# A nanobody against a YCII-related protein

A helical glutamate, within reach of two arginines and two phenylalanines of the starting nanobody, is the most distinctive residue of this site. It belongs to the target, a YCII-related domain-containing protein from Pseudomonadota. All structures and outcomes described here come from a structure prediction model, and none has been tested experimentally.

Target sequence: MPFSAPYVLIASMDVALEHERLFNEIYDEHAAHLASVPGVRKVTRMKGQPFRIRIGGELVPMPEPDPIYTAIYEIDDPKVLESEAWAEACEAGRWASEIRQHTRNRKHHIYKISPSEREFSILHTITY

Starting nanobody: EVQLVESGGGLVQAGGSLRLSCVASGIDVETSSLAWYRQPPGNERDWVATIFRRFPTYADSVKGRFTVSRDNAKNTLYLQMNSLEPEDTATYYCWDVLKKIWGQGTLVTVSS

This is the structural model for those sequences.
């Protein structure tokens, strides 16, 4: 539901179309290894989508994201990304040998999650 | 086919110790990401510990009391539980993080 960690790493990339099925298979394996690293709480993989949104009174088409594949890593601290466990997880399994060379356009960013007072939602308390 | 078989559960007095085993087949514990979970009576399964290679991680509630380890020759994962409390009463499960396979569970009952 809401993020459970104080930081998220947003790791995005593309893959050549002919390798897409293998990429998703091996990335599931890769994500499982990374999810097991001390200080990583959760890994969620997703594929970008095109969409339309009303802005300024117009329905505006928006292209799929660039890059199109994203993994969100909920982590305790940015130092997790410098750890030996992280480094070993990155090289574990088939990722480095079979799929990494077919990926491109990497864009990785880290975000600090806002304090709870900056969370806004419709209250579940009901007015009748 | 991947199988995980837990054993070593039983009745123990508070303050006591117990070692659980999870014997794996179809995977290699040395290179796998394996975890322990527990399900208290009438509750959901709670994460206890995970191990990736030499890097264990523990839930706050068990840190300092529980130790996860493995014996690669026996393809077995262990959970050493010390200073047991009645709140540790649960069915303990082994879990393969990638394959998402549970073992059958082993019951631990801690009496006061």
């Amino acid at each position: 539901m809401p993020f459970s960690a104080p930081y998220v790493l947003i790791a995005s990339m593309d893959v050549a179309l002919e390798h897409e099925r293998l990429f998703n298979e091996i990335y599931d394996e890769h994500a499982a290894h990374l999810a097991s690293v001390p200080g990583v709480r959760k890994v969620t993989r997703m594929k970008g989508q095109p969409f339309r949104i009303r802005i300024g009174g117009e329905l505006v088409p928006m292209p799929e994201p660039d890059p199109i594949y994203t993994a969100i890593y909920e982590i305790d601290d940015p130092k997790v990304l410098e750890s030996e466990a992280w480094a070993e997880a990155c090289e574990a399994g088939r990722w480095a040998s079979e799929i990494r060379q077919h990926t491109r356009n990497r864009k990785h960013h880290i975000y600090k999650i806002s304090p709870s007072e900056r969370e806004f939602s419709i209250l579940h308390t009901i007015t009748y | 086919e991947v199988q995980l078989v837990e054993s070593g559960g039983g009745l123990v007095q508070a303050g006591g110790s117990l070692r659980l085993s999870c014997v794996a087949s179809g995977i290699d514990v040395e290179t796998s990401s394996l975890a322990w979970y527990r399900q208290p009576p009438g509750n959901e399964r709670d994460w206890v510990a995970t191990i990736f290679r030499r890097f264990p991680t523990y839930a706050d509630s068990v840190k300092g009391r529980f130790t996860v380890s493995r014996d690669n020759a026996k393809n077995t994962l262990y959970l050493q539980m010390n200073s047991l409390e009645p709140e540790d009463t649960a069915t303990y499960y082994c879990w393969d993080v990638l394959k998402k396979i549970w073992g059958q569970g082993t019951l631990v009952t801690v009496s006061s």

Numbering runs sequentially along each chain and follows no antibody scheme. The glutamate is the target's Glu88, which lies with Glu84, Ala85 and Ala89 in an acidic helix, followed by Ala92 in a loop. Another helical stretch of the target presents Glu29, Ala32, His33, Ala35 and Ser36, followed by the loop residue Pro38. The binder meets the acidic helix through CDR2, and the Glu29–Ser36 helix through all three CDRs. Each round mutates the best binder so far, called the parent, and is compared with it.

## CDR2 and its surroundings

In round 1 the binder is altered by Phe55Asn, and its predicted grip on the target is greatly loosened. In the parent, this CDR2 ring lies against the target's Pro38, Glu84, Ala85 and Glu88, linking the two sides of the site. The variant cannot be placed reliably. A small polar amide is presumably a poor substitute for a broad ring on proline, alanine and the carbon stems of glutamates.

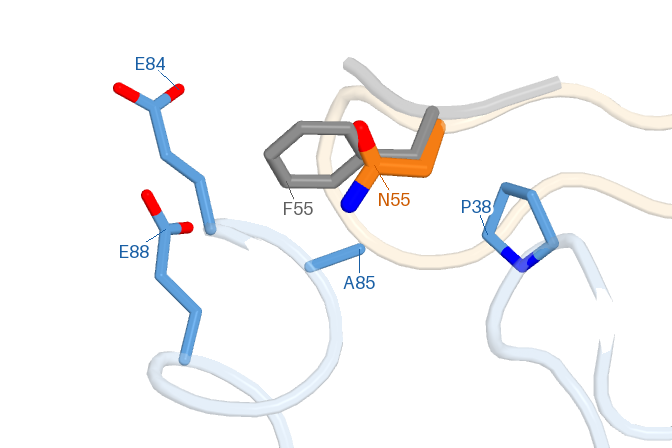
Phe55Asn laid onto the parent's pose beside Pro38, Glu84, Ala85 and Glu88, with the old side chain gray, the new one orange and the target's residues blue. These views use one predicted model apiece and draw its polar contacts as dashes; the text follows the consensus of the predictions, so the two can differ.

Round 2 brings Thr57Ser, and the modelled hold on the target is tighter. Threonine and serine both rest against the target's Pro38, so the contacts do not explain the gain. The methyl group is evidently dispensable, and Ser57 is carried forward.

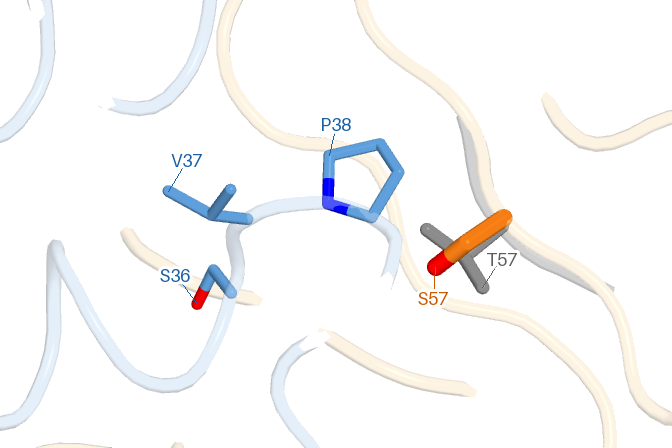
Thr57Ser with the target's Ser36, Val37 and Pro38.

Following Pro56Ile/Leu98Val in round 3, predicted affinity increases relative to the parent. Position 56 of CDR2 only grazes the target's Pro38, before and after. In CDR3, Leu98 touches the target's Asp28, Glu29 and Ala32, whereas the shorter valine gives up Asp28 and adds His33, which the binder's Phe52 releases. Valine may fit this helix more closely, or removing proline may ease CDR2; neither mutation can be credited alone. Both are kept.

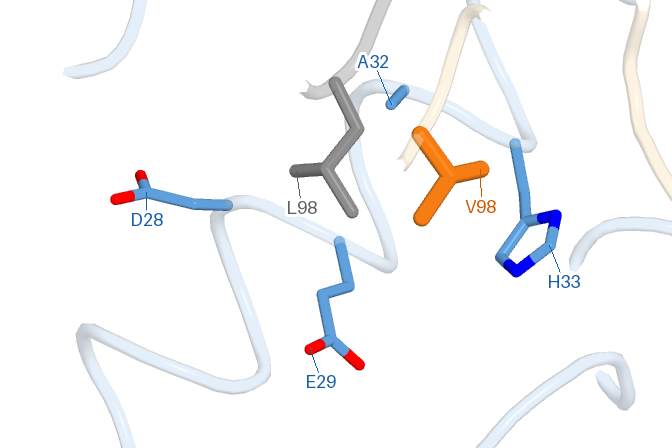
Leu98Val with the target's Asp28, Glu29, Ala32 and His33.

Round 4 introduces Thr50Ser, and the computed consequence for complex formation is a loss. Thr50, in CDR2, sits against the target's Ser36, which serine hardly reaches. The binder's Phe52 also leaves Ser36, and its Ser33 shifts a hydrogen bond from Ser36 to His33. The methyl group that is expendable at position 57 seems here to support the packing around Ser36.

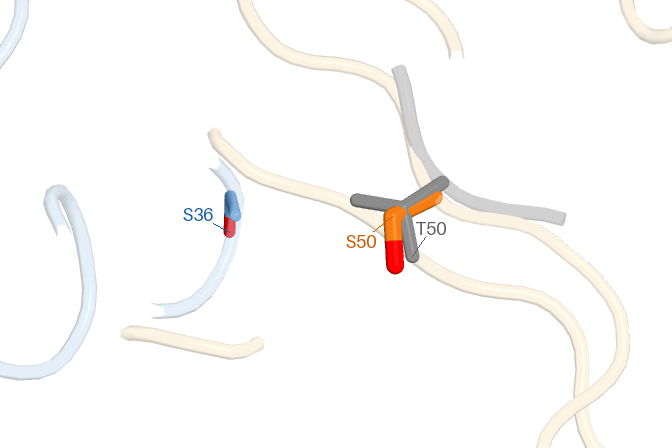
Thr50Ser with the target's Ser36.

## CDR3 against the Glu29–Ser36 helix

The Val98His variant of round 5 looks, in prediction, like a far worse binder than the parent. Valine covers the target's Glu29, Ala32 and His33, while histidine yields no dependable model of the complex. A polar ring probably suits the methyl group of Ala32 less well than a compact aliphatic side chain does.

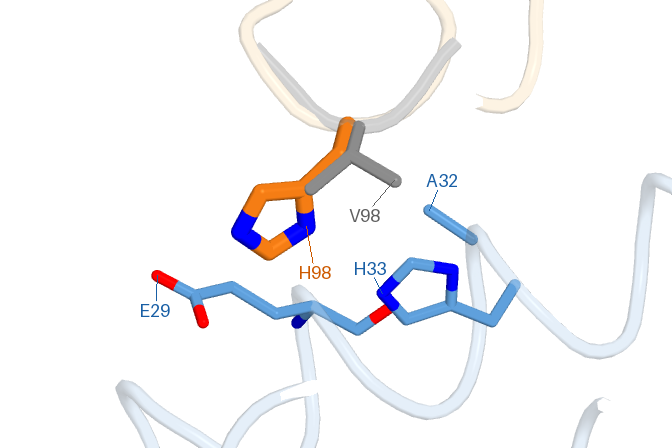
Val98His laid onto the parent's pose beside the target's Glu29, Ala32 and His33.

When the binder is altered by Val98Trp in round 6, its modelled grip loosens. Tryptophan retains the target's Ala32 and His33 and forms a hydrogen bond to Ser36, but gives up Glu29. Meanwhile the binder's Val97 loses Ala32 and its Phe52 loses Ala92. The indole appears to make room at its neighbours' expense, although size cannot be the whole story, since the smaller histidine fares worse.

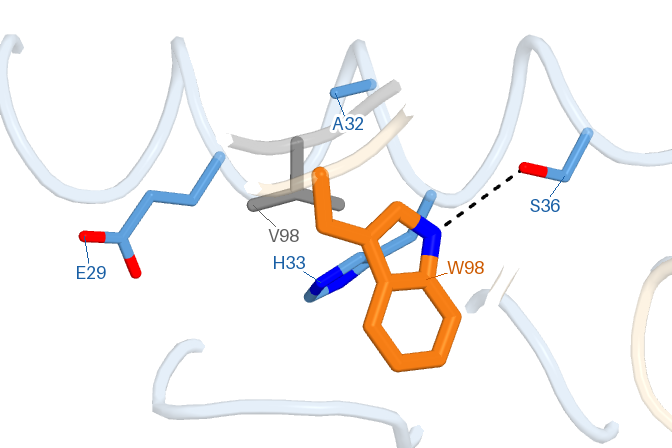
Val98Trp with the target's Glu29, Ala32, His33 and Ser36.

The mutation in round 7 is Val97His, and the predicted hold is looser. Like valine, this CDR3 histidine touches the target's Ala32. It also hydrogen-bonds to Ser36, and the binder's Ser33 gains a bond to His33. These additions do not account for a loss, though polar groups pay to shed water, and new hydrogen bonds may not recover that cost.

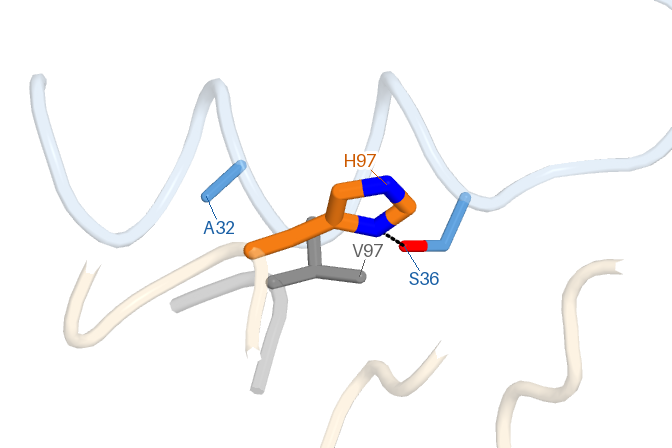
Val97His with the target's Ala32 and Ser36.

## CDR2 at Pro38 and the acidic helix

With Phe55Asn/Ile56Gln in round 8, computed affinity decreases sharply. The parent's Phe55 spans the target's Pro38 and acidic helix while Ile56 merely brushes Pro38; the variant has no trustworthy placement. Phe55Asn is already very damaging alone, so little can be said of glutamine except that it offers no rescue.

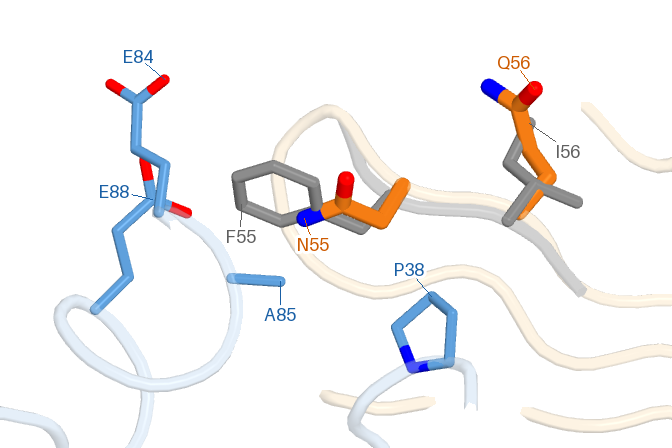
Phe55Asn/Ile56Gln with the target's Pro38, Glu84, Ala85 and Glu88.

For Phe55Met, in round 9, the predicted consequence for complex formation is a large loss. Methionine preserves hydrophobic character, yet the model finds no convincing arrangement to replace the ring's contacts with the target's Pro38, Glu84, Ala85 and Glu88. Together with asparagine, this suggests that the position needs the flat, rigid shape of phenylalanine as well as its nonpolar surface.

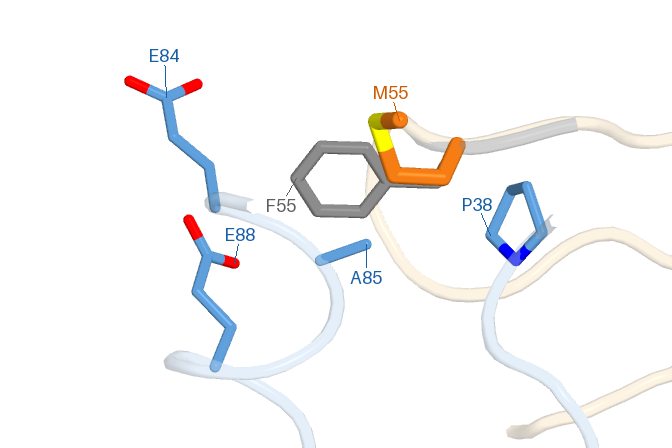
Phe55Met laid onto the parent's pose beside the target's Pro38, Glu84, Ala85 and Glu88.

Round 10 yields the Arg53Phe variant, which is expected to be a worse binder than the parent. Arg53 lies along the target's Glu88 and forms a salt bridge with it. Phenylalanine has no charge to offer the carboxylate and makes only glancing contact, so the loss plausibly reflects both charge pairing and packing.

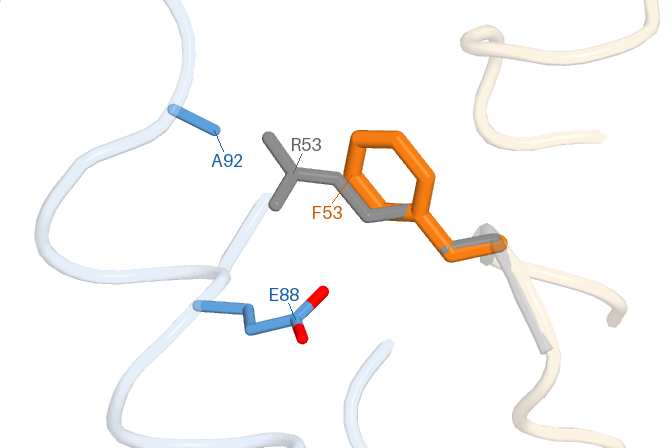
Arg53Phe with the target's Glu88 and Ala92.

Round 11 alters the binder by Arg53Glu, which greatly loosens its computed grip. An acid replaces the salt-bridge partner of the target's Glu88, and no credible complex emerges. The order of preference, positive over neutral over negative, is what attraction and repulsion at an acidic helix would be expected to produce.

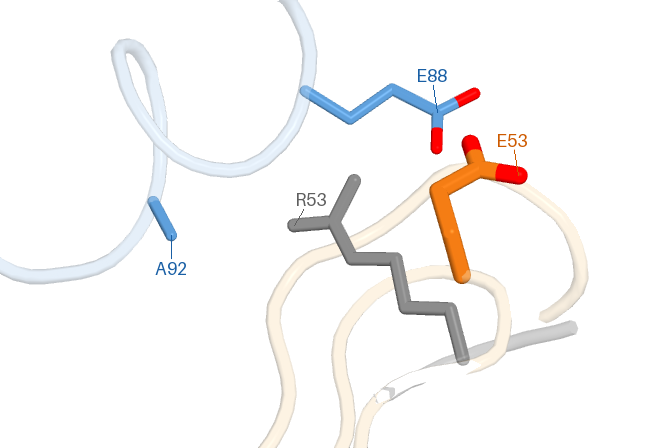
Arg53Glu with the target's Glu88 and Ala92.

## CDR3 around Ala32

Round 12 makes the mutation Val97Tyr, and the predicted hold is tighter. Valine reaches only the target's Ala32, whereas tyrosine extends along the helix over Ala32, Ala35 and Ser36. The binder's Phe52 leaves Ser36, and its Ser33 adds a hydrogen bond to His33. That bond also appears with His97, which fares poorly, so broader coverage of these small residues is the likelier explanation. Tyr97 joins the parent.

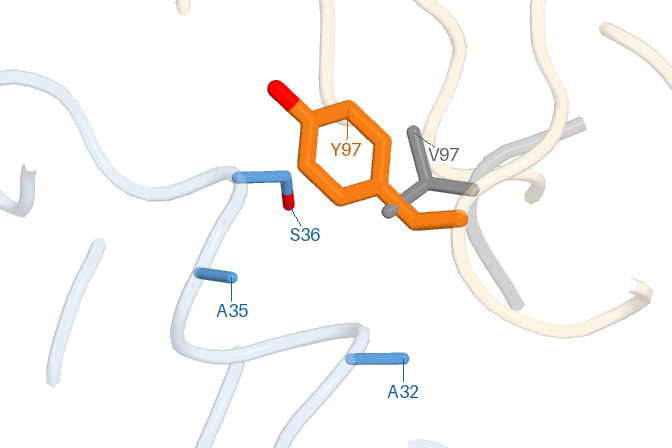
Val97Tyr with the target's Ala32, Ala35 and Ser36.

After Val98Ala in round 13, modelled affinity decreases against this new parent. Alanine loses the target's Glu29 and His33 and scarcely meets Ala32. The binder's Phe52 regains His33, apparently without making up the difference. A single methyl group seems too small to fill the space that valine occupies.

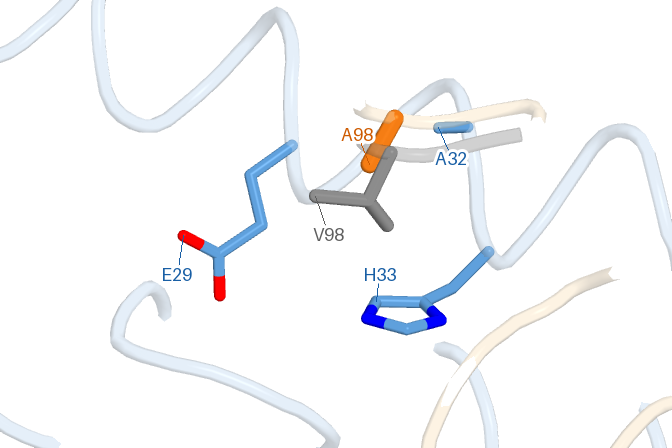
Val98Ala with the target's Glu29, Ala32 and His33.

Val98Pro follows in round 14, and its computed effect on complex formation is a large loss. Where valine meets the target's Glu29, Ala32 and His33, proline makes no lasting contact at all. The two are similar in size, but proline restricts the backbone and lacks an amide hydrogen, so it may reshape CDR3.

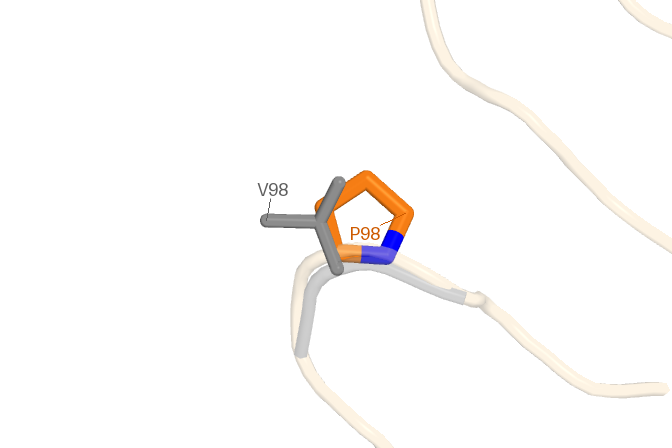
Val98Pro, with the parent laid onto the new pose and no target residue near enough to be drawn.

## Across the three loops

In round 15 the Phe52Val/Arg54Lys variant looks like a much worse binder than the parent, as modelled. In the parent's CDR2, Phe52 covers the target's Glu88, Ala89 and Ala92, and Arg54 forms salt bridges to Glu84 and Glu88. The variant's position is left uncertain. Valine offers less surface, and lysine keeps the charge without the broad guanidinium group suited to bridging carboxylates. Either or both could be responsible.

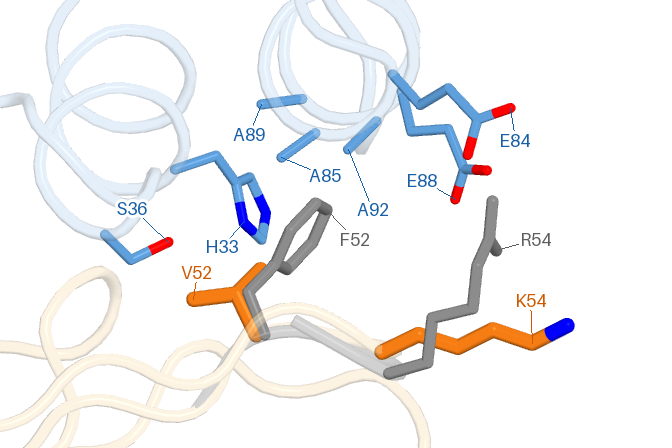
Phe52Val/Arg54Lys laid onto the parent's pose, with target residues including Glu84, Glu88, Ala89 and Ala92.

The binder is altered by Val98Arg in round 16, and its predicted grip is far looser. The target's Glu29 might seem to invite a positive charge, but no reliable complex forms in the model. Valine also covers Ala32 and His33, and a long, charged side chain probably cannot reproduce that close nonpolar fit.

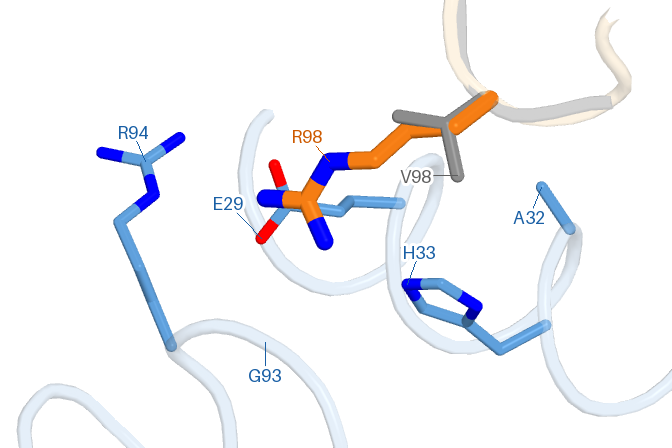
Val98Arg laid onto the parent's pose beside the target's Glu29, Ala32, His33, Gly93 and Arg94.

Round 17 combines Ser33Gln/Lys100Ile, and the computed hold is much looser. In the parent, Ser33 of CDR1 hydrogen-bonds to the target's His33 and Ser36, while Lys100 of CDR3 has no persistent contact. The variant cannot be positioned with any certainty. Glutamine may be too long for the serine's bonds, but an indirect effect of isoleucine on CDR3 cannot be excluded.

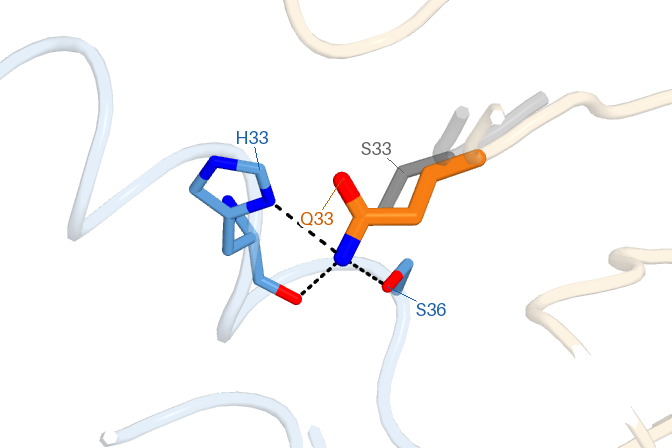
Ser33Gln with the target's His33 and Ser36.

Following Ile56Glu in round 18, predicted affinity is roughly maintained. Glutamate, like isoleucine, only skims the target's Pro38. Tolerance of so different a side chain suggests that this position faces mostly solvent, unlike position 53, where the same acid confronts Glu88. The parent keeps Ile56.

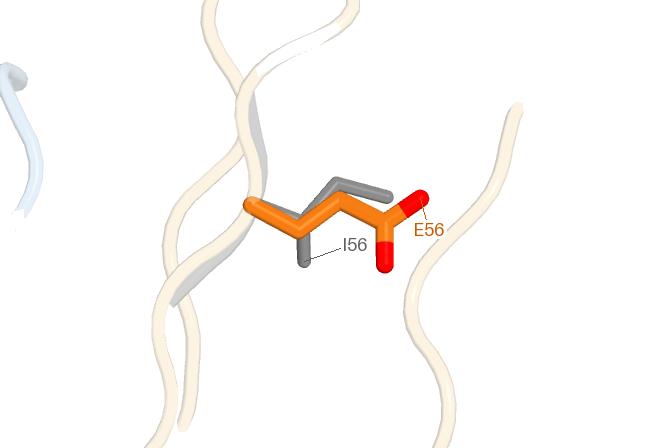
Ile56Glu, with no target residue near enough to be drawn.

Round 19 pairs Ser33Pro/Phe52Arg, and the modelled consequence for complex formation is a large loss. Proline touches the target's Ser36 but forfeits the serine's hydrogen bonds to it and to His33. Arg52 keeps Ala89, loses Ala92, contacts Ser36, hydrogen-bonds to His33 and forms a salt bridge with Glu88. Elsewhere, the binder's Arg54 loses its bridge to Glu88 and its Val98 loses Glu29. The new arginine may simply displace an existing partner of Glu88, though the two mutations cannot be separated.

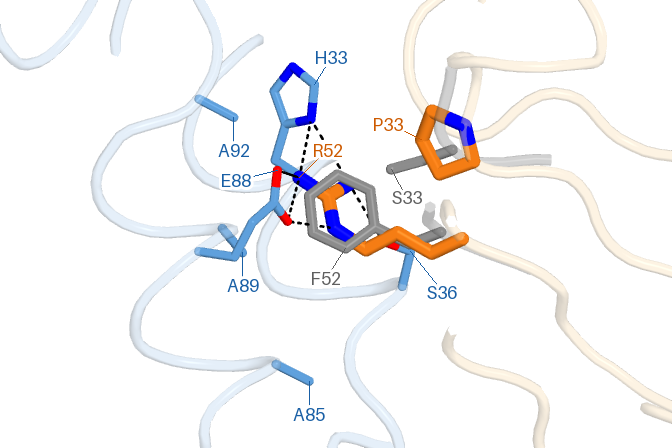
Ser33Pro/Phe52Arg with the target's His33, Ser36, Ala85, Glu88, Ala89 and Ala92.

## The resulting interface

The best design is the parent established in round 12, carrying Pro56Ile/Thr57Ser/Val97Tyr/Leu98Val. It is predicted to bind far better than the starting nanobody, and its interface is modelled with confidence.

Final nanobody: EVQLVESGGGLVQAGGSLRLSCVASGIDVETSSLAWYRQPPGNERDWVATIFRRFISYADSVKGRFTVSRDNAKNTLYLQMNSLEPEDTATYYCWDYVKKIWGQGTLVTVSS

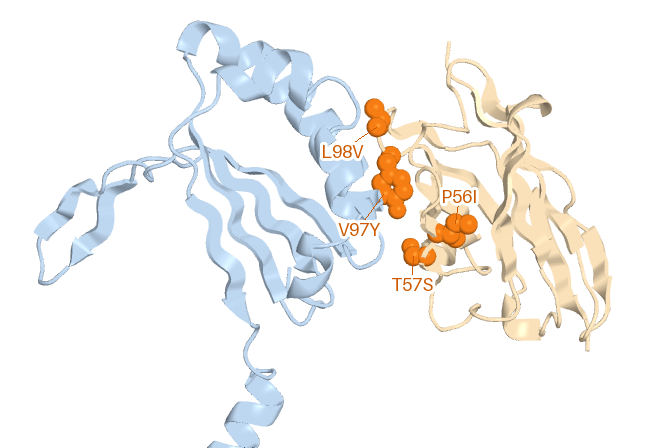
The whole final complex, with the target pale blue, the binder pale orange and the side chains that differ from the start as orange spheres.

On the acidic side of the target, the predictions favor positive charge flanked by aromatic rings. The binder's Arg53 pairs with Glu88, and its Phe55 links that helix to Pro38. Phe52 over Ala89 and Ala92, and Arg54 between Glu84 and Glu88, also appear worth keeping, although they are only mutated in combinations.

Along the Glu29–Ser36 helix, they favor side chains matched to the available space: a broad tyrosine at binder position 97, a compact valine at 98 and threonine at 50. The hydrogen bonds of the binder's Ser33 probably help, though that residue is never tested alone. Near the target's Pro38, serine is preferred to threonine at binder position 57, while position 56 accepts either isoleucine or glutamate.

The predictions argue against an acid at position 53, asparagine or methionine at 55, histidine at 97, and alanine, proline or bulky or charged side chains at 98. They also caution against trading close packing for an extra hydrogen bond or salt bridge, since several variants gain such a bond and are still expected to bind less well.